Variants of a minibinder against a ferric uptake regulator family protein

Our target is a ferric uptake regulator family protein from Peptostreptococcaceae.

Target sequence: MKNCDNIQELSDFLMKHNIKPSFQRIKILQRLGSKKDHPTVNQIYTDLVEQIPSLSKTTVYNTLNLFIKEGVARSINADTSESRYDLITSSHGHFLCNKCGNIYDFDITDNINFDFLSKQGNEITSLDITIRGICKNCTDKK

Starting binder: MTLRDILRELGMEEELAQEIVEGVRPDDSDEAFAENVAYNLMIQRGASISETAERFLRLYRALKAA

Predicted starting complex, target first:
């Protein structure tokens, strides 16, 4: 099965989000979905450049901005010179370590409750939660 | 005739054709480049990958020989 490996499924997904498919756009989408490593533009480019003739860093950057505009991806600011990127696939949060720069995913579940907004008559359509701190690995260090 | 003209003659959408032209690298193999073109035309129009790659290679090699 075939999650990110099916070009047709990835093409259909892009079309549902008002993005005209191209091989480069499909491969960038696939790369974002295949690893949970929150990559930068340079990392995506480096991973794909030998597979995709005519790929440029500008194409990667513009594709990621298009993905953000159409609600497919988001950028994560980790107090570094380069943005990192993630797919918007399910409700989850990010814990950003201020010391090492690592980004950790966590599920937005029973640990975090926003039912009071729904009880007030609001409709919640998405959650985007970022928590900054010092991770366990850095806390265990001097 | 330019590389962009070849891509448009094969039916590639103008914005994608321009993106490809701007990203061309001297060390890309002709065969790999032709496959990329063919995949894009299969995606855009349902074109045959093998027929498109073969036709592109003929045109592209003729262009470079001029």
């Amino acid at each position: 099965m075939k999650n990110c490996d099916n070009i047709q499924e990835l093409s259909d997904f892009l079309m549902k989000h008002n993005i005209k498919p191209s091989f480069q756009r499909i491969k960038i989408l696939q790369r974002l979905g295949s690893k949970k490593d929150h990559p930068t533009v340079n990392q995506i480019y480096t991973d794909l450049v030998e597979q995709i003739p005519s790929l440029s860093k500008t194409t990667v950057y513009n594709t990621l901005n298009l993905f953000i505009k159409e609600g497919v991806a988001r950028s994560i600011n980790a107090d570094t010179s380069e943005s990192r990127y993630d797919l918007i696939t399910s409700s989850h949060g990010h814990f950003l370590c201020n010391k090492c720069g690592n980004i950790y995913d966590f599920d937005i579940t029973d640990n975090i409750n926003f039912d009071f907004l729904s009880k007030q008559g609001n409709e919640i359509t998405s959650l985007d939660i970022t928590i900054r701190g010092i991770c366990k690995n850095c806390t265990d260090k001097k | 005739m330019t590389l962009r003209d070849i891509l448009r003659e094969l039916g590639m959408e103008e914005e994608l054709a321009q993106e490809i032209v701007e990203g061309v690298r001297p060390d890309d193999s002709d065969e790999a480049f032709a496959e990329n073109v063919a995949y894009n035309l299969m995606i855009q129009r349902g074109a045959s990958i093998s027929e498109t790659a073969e036709r592109f290679l003929r045109l592209y090699r003729a262009l470079k020989a001029a």

All the structures and binding changes here are computed predictions, and none has been measured in a laboratory.

We begin with V24I/R25N, in a binder loop. Val24 only grazes target Ser54, while Arg25 hydrogen bonds to the backbone of target Val49, Ile52 and Leu55 and rests on Pro53. Predicted affinity decreases, so the starting design remains our baseline. The variant cannot be placed reliably on the target. Asparagine may be too short to replace arginine, though the two mutations are not tested apart.

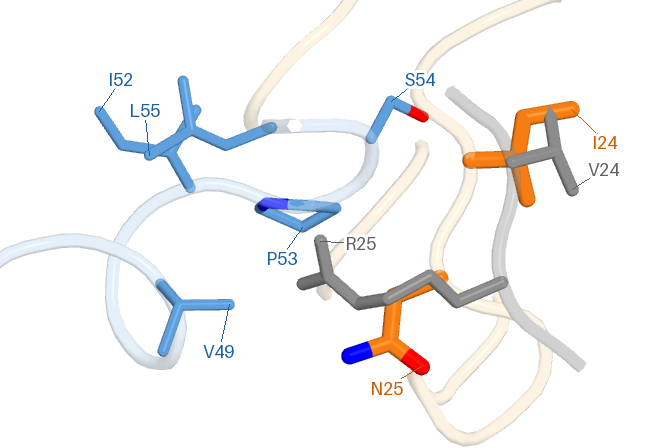
V24I/R25N laid onto the earlier pose near target Val49, Ile52, Pro53, Ser54 and Leu55, with old side chains gray, new ones orange and target residues blue. The close-ups each come from a single predicted structure, whose polar contacts are dashed; the discussion ignores those that don't recur across predictions.

Trial 2 is N40M, in the binder's third helix, where Asn40 hydrogen bonds to the backbone of target Phe23. This is predicted to diminish binding. The new pose is uncertain, but a likely cause is that methionine lacks the amide that made the bond.

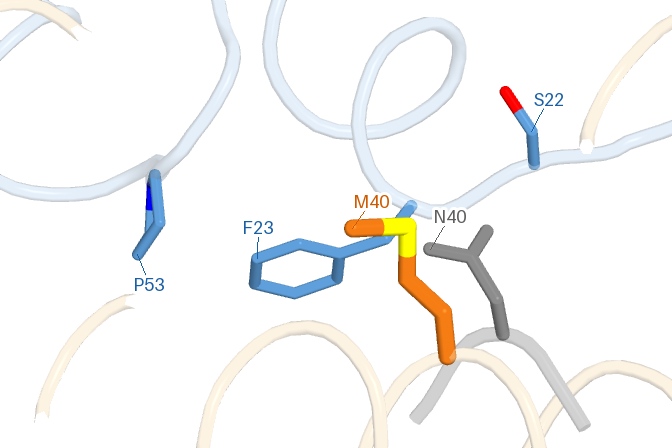
N40M laid onto the earlier pose, beside target Ser22, Phe23 and Pro53.

Next comes L16I, in the second helix, where the binder's Leu16 lies against target Ser22. Predicted affinity increases, and this becomes the baseline. Ile16 keeps that contact and also touches the target's Arg25, which gains a salt bridge with binder Glu19. Branching closer to the backbone may help the helix settle against this patch.

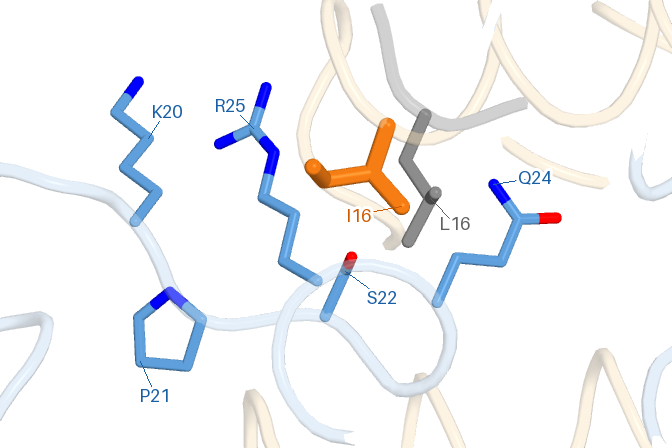
L16I with target residues Lys20, Pro21, Ser22, Gln24 and Arg25.

Trial 4, R25Y, replaces the binder arginine that bonds to the backbone of target Val49, Ile52 and Leu55. The mutation is predicted to be strongly deleterious. No dependable pose emerges, and presumably a rigid ring cannot stand in for a flexible side chain with several hydrogen bond donors.

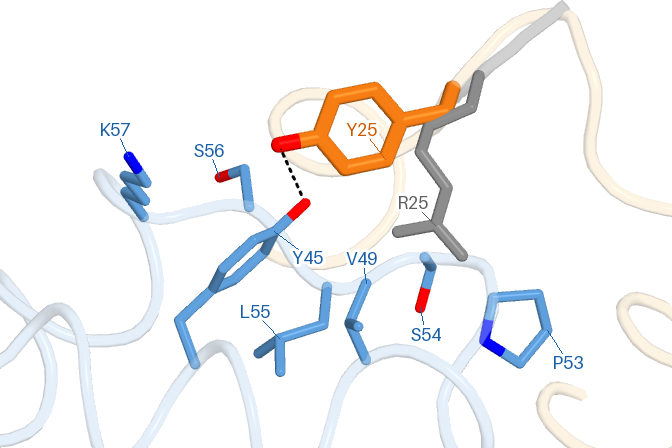
R25Y near target Tyr45, Val49 and Pro53 through Lys57.

With R25Q, glutamine takes the place of that same backbone-bonding arginine. It is expected to reduce affinity. Gln25 merely brushes target Leu55 and Ser56, although binder Ala32 now meets target Pro53. Glutamine can donate hydrogen bonds, but probably lacks the necessary reach or charge.

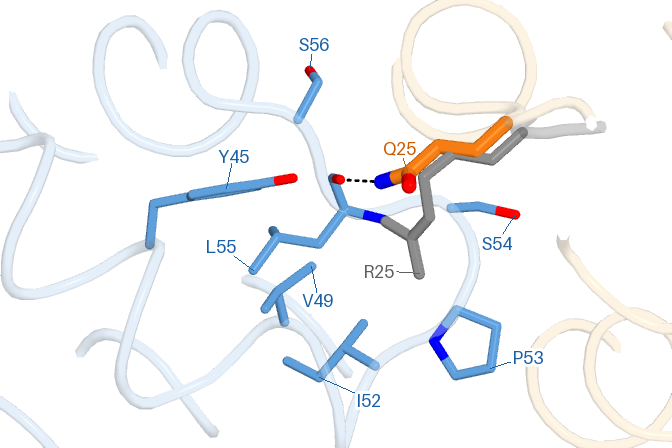
R25Q near target Val49 and Ile52 through Ser56.

Trial 6 is R25M, again exchanging the arginine that holds the target backbone. Predicted affinity falls. Met25 leans on target Ser56, and binder Asp28 loses its bond to the backbone of target Ser54. New hydrogen bonds from binder Glu19 and Asn36 to target Ser22 and Gln24, respectively, apparently do not compensate. Length without arginine's charged tip seems insufficient.

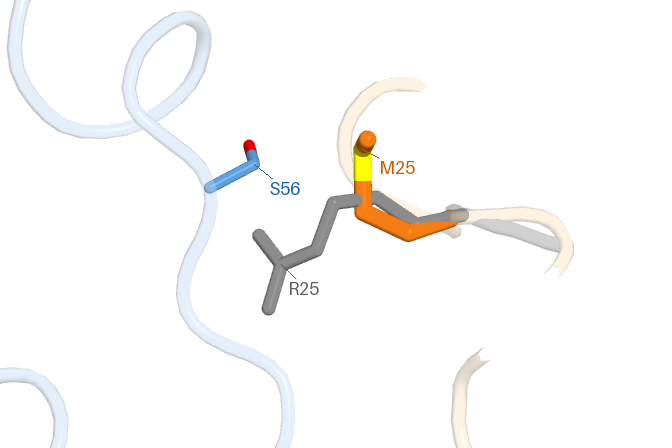
R25M beside target Ser56, with the old binder laid onto the new pose.

Now consider E13D/D28V, both in binder loops. Glu13 forms a salt bridge with target Lys20, while Asp28 touches target Pro53 and bonds to the backbone of Ser54. The pair is predicted to boost binding, and both join the baseline. Asp13 keeps the salt bridge and also packs against Lys20, and Val28 retains only the Pro53 contact. Binder Arg25 gains a bond to the backbone of target Pro53, as binder Asn36 shifts its bond from there to Ser54. A closer fit at either loop could be responsible, so neither mutation gets sole credit.

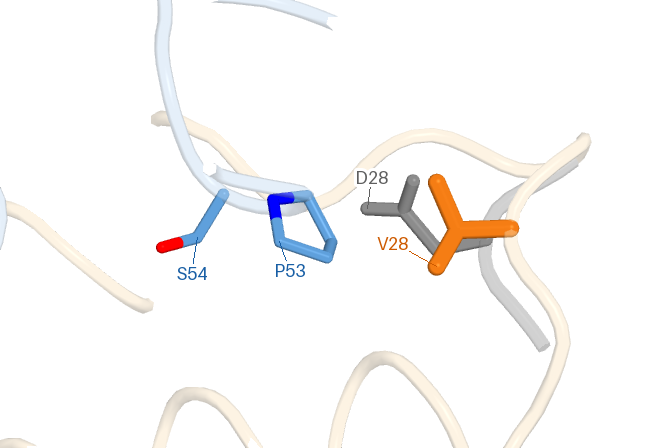
D28V beside target Pro53 and Ser54.

Trial 8 is N36L, in the third helix, where the binder's asparagine touches target Pro53 and bonds to Ser54. This is expected to enhance affinity, and we carry it forward. Leu36 lies against target Gln24. Binder Glu15 gains packing and a salt bridge with target Lys20, and binder Glu19 bonds to target Ser22. Meanwhile, binder Ile16 leaves the target's Arg25, and the binder's Arg25 gives up its Val49 bond and Pro53 packing. The benefit may come from the binder resettling as much as from leucine's own contact.

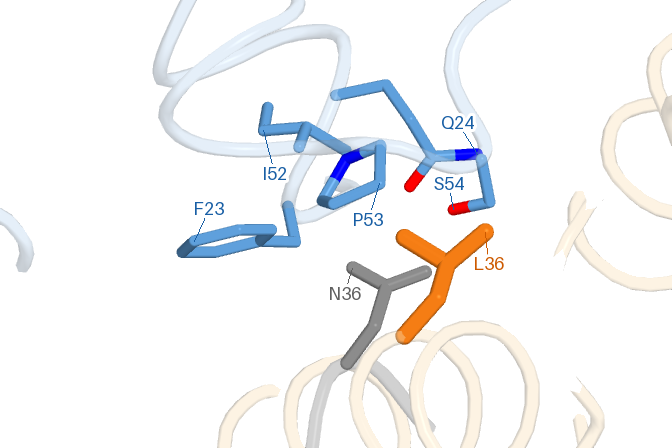
N36L among target Phe23, Gln24, Ile52, Pro53 and Ser54.

Farther along that helix is Y39L/I43T. Binder Tyr39 and Ile43 both press against target Phe23, and Ile43 also meets Ile26. Predicted affinity decreases sharply. Leu39 still reaches Phe23, but Thr43 only skims the surface, and binder Asn40 loses its packing on target Ser22. Smaller side chains, one of them polar, probably cover this hydrophobic patch poorly, though we cannot apportion the loss.

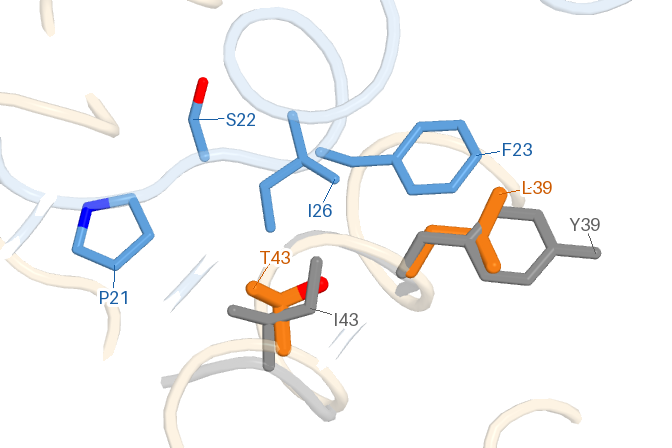
Y39L/I43T with target Pro21, Ser22, Phe23 and Ile26.

Trial 10, I20L/E22D, takes us to the second helix. Binder Ile20 scarcely reaches target Gln24, and Glu22 has no consistent partner. The pair is predicted to be neutral, and the baseline stands. Leu20 remains marginal, Asp22 grazes target Thr58, and binder Arg25 trades packing on target Leu55 for a backbone bond. These conservative mutations probably sit too far toward the edge to matter.

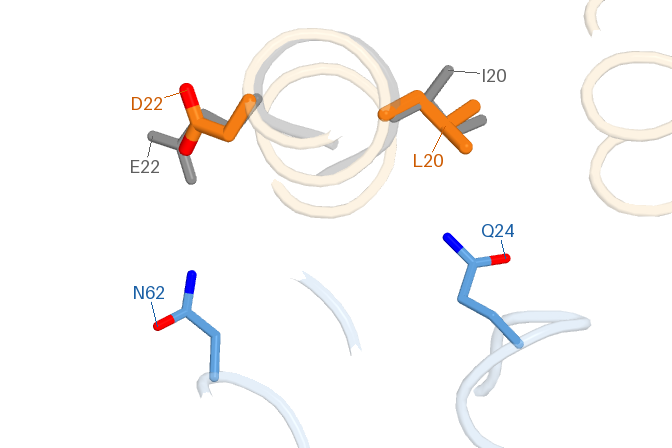
I20L/E22D with target Gln24 and Asn62.

What about E19Q? Glu19, on the same binder helix, hydrogen bonds to target Ser22 and Gln24 and lies against the target's Arg25 in a salt bridge. The mutation is predicted to diminish binding greatly. Gln19 keeps only the Ser22 bond. The salt bridge from binder Glu15 to target Lys20 also goes, as do bonds from binder Gly23 and Arg25 to target Ser56 and Pro53. Since glutamine is nearly glutamate's size, the charged carboxylate is probably what counts.

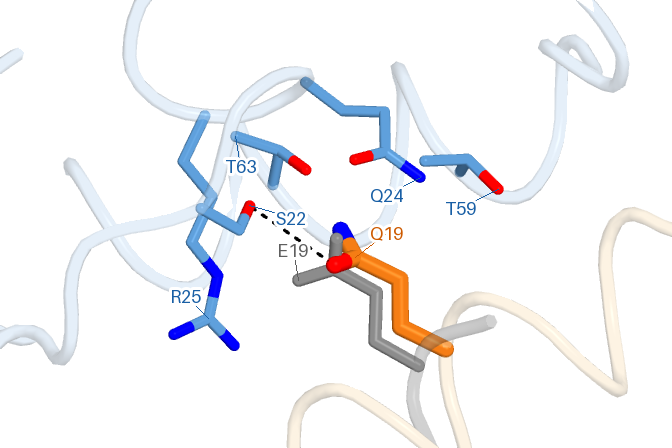
E19Q with target Ser22, Gln24, Arg25, Thr59 and Thr63.

Trial 12, V28A, trims a binder loop residue that rests on target Pro53 and Ser54. Predicted affinity is essentially unchanged, so valine stays. Ala28 keeps only the Ser54 contact, but binder Arg25 now touches Ser54 too, and the backbone of binder Gly23 bonds to target Thr59. These adjustments may offset the lost bulk.

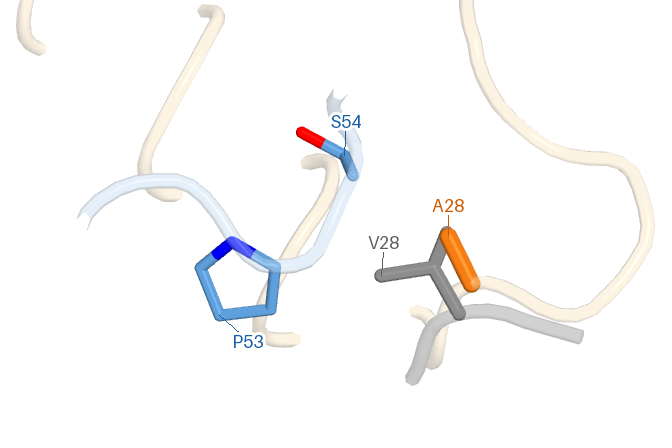
V28A beside target Pro53 and Ser54.

With I16W we revisit the second helix, where binder Ile16 sits against target Ser22. This is expected to reduce affinity substantially. Trp16 spreads across target Lys20, Pro21 and Ser22, while binder Asp13 and Glu15 lose their packing on Lys20, and Glu15 loses a salt bridge to the target's Arg25. The large ring likely crowds out its acidic neighbours.

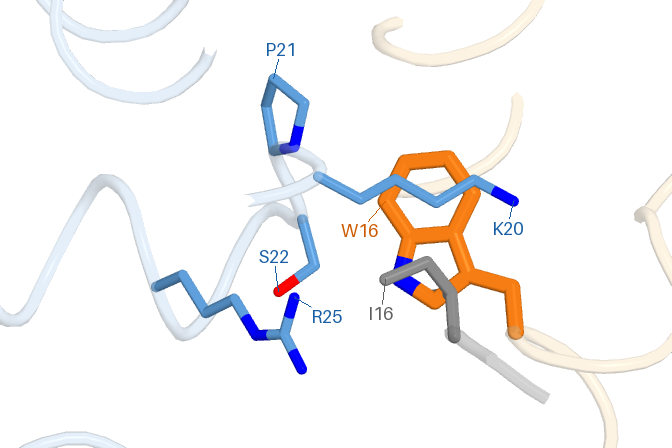
I16W with target Lys20, Pro21, Ser22 and Arg25.

Trial 14 is E19V/E22S. Binder Glu19 engages target Ser22, Gln24 and Arg25, whereas binder Glu22 makes no lasting contact. Predicted affinity drops steeply. Val19 hardly reaches Gln24 and Arg25, the new serine finds no partner, and binder Asn40 stops packing on target Ser22. Given E19Q, the missing carboxylate at position 19 is the likelier cause.

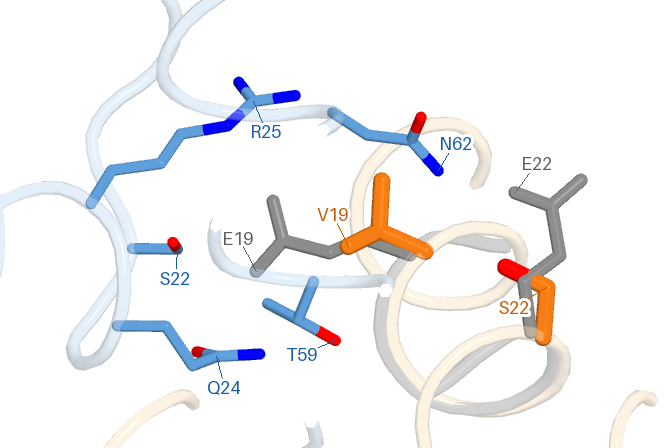
E19V/E22S with target Ser22, Gln24, Arg25, Thr59 and Asn62.

Back in the third helix, we have N40W. Binder Asn40 now nestles against target Ser22 and Phe23, bonding to the Phe23 backbone and to Gln24. Tryptophan is predicted to be highly deleterious. As with methionine, the pose is unresolved, which suggests that this site needs a compact, polar side chain.

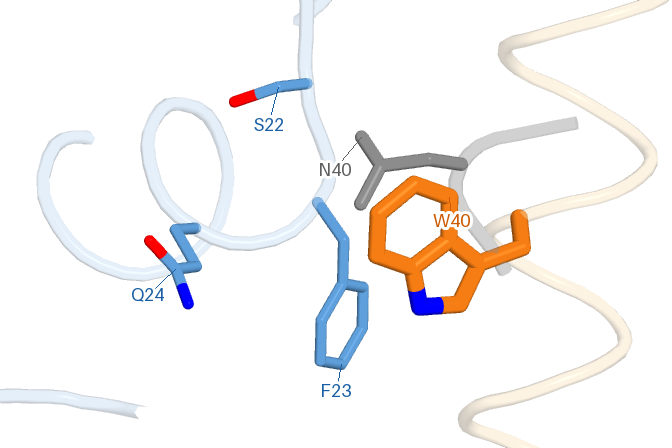
N40W with target Ser22, Phe23 and Gln24.

Trial 16 is R25F/L36Q. The binder's loop arginine bonds to the backbone of target Pro53 and lies along Leu55 and Ser56, while binder Leu36 meets target Gln24. A large decrease in predicted affinity follows. Phe25 finds no stable contact, and Gln36 bonds to target Ser54, as asparagine once did. Binder Glu19, Gly23 and Ala32 lose contacts with target Gln24, Ser56 and Pro53, respectively. Earlier trials suggest that both mutations could contribute.

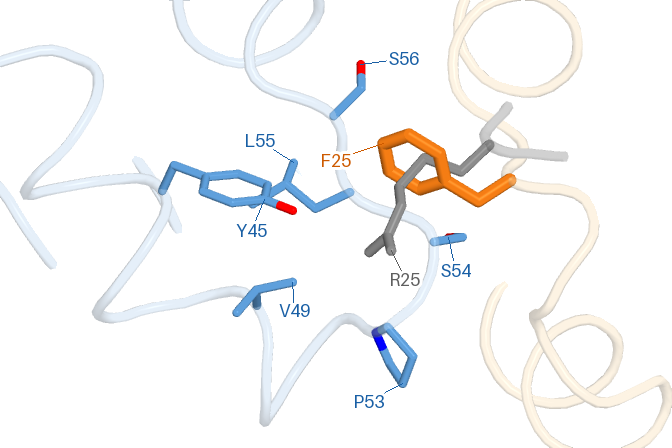
R25F near target Tyr45, Val49 and Pro53 through Ser56.

The best design in the series is therefore that of trial 8, carrying E13D/L16I/D28V/N36L. Its interface is modelled with confidence, and its predicted binding is far better than that of the start.

Final binder: MTLRDILRELGMDEEIAQEIVEGVRPDVSDEAFAELVAYNLMIQRGASISETAERFLRLYRALKAA

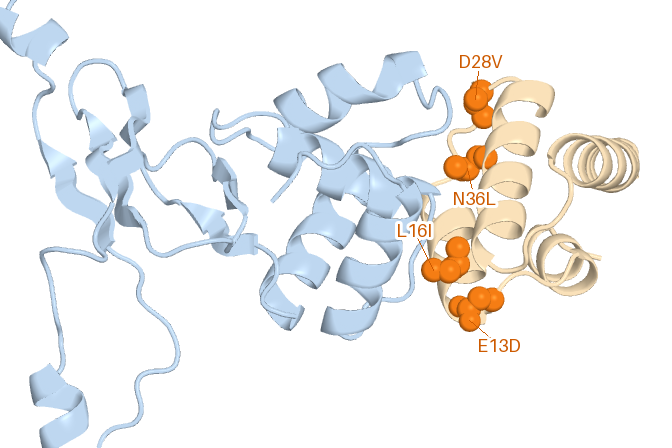
The final complex, with the target pale blue, the binder pale orange and side chains that differ from the start as orange spheres.

So what does this target want? Opposite its Lys20 and Arg25, the predictions favor acidic binder residues, above all Glu19, accompanied by Asp13 and Glu15, with a compact isoleucine at 16. Around target Phe23, Gln24 and Ile26, they favor the hydrogen bonds of binder Asn40, flanked by packing from Leu36, Tyr39 and Ile43, the latter two tested only together. Along the target loop from Pro53 to Ser56, they favor arginine at binder position 25 over every replacement tried, probably because it can bond to exposed backbone.

Binder positions 20, 22 and 28 appear to tolerate modest changes. The predictions argue against neutralizing Glu19, replacing the binder's Arg25, shrinking 39 and 43 together, putting a bulky ring at 16, or placing a large hydrophobic side chain at 40.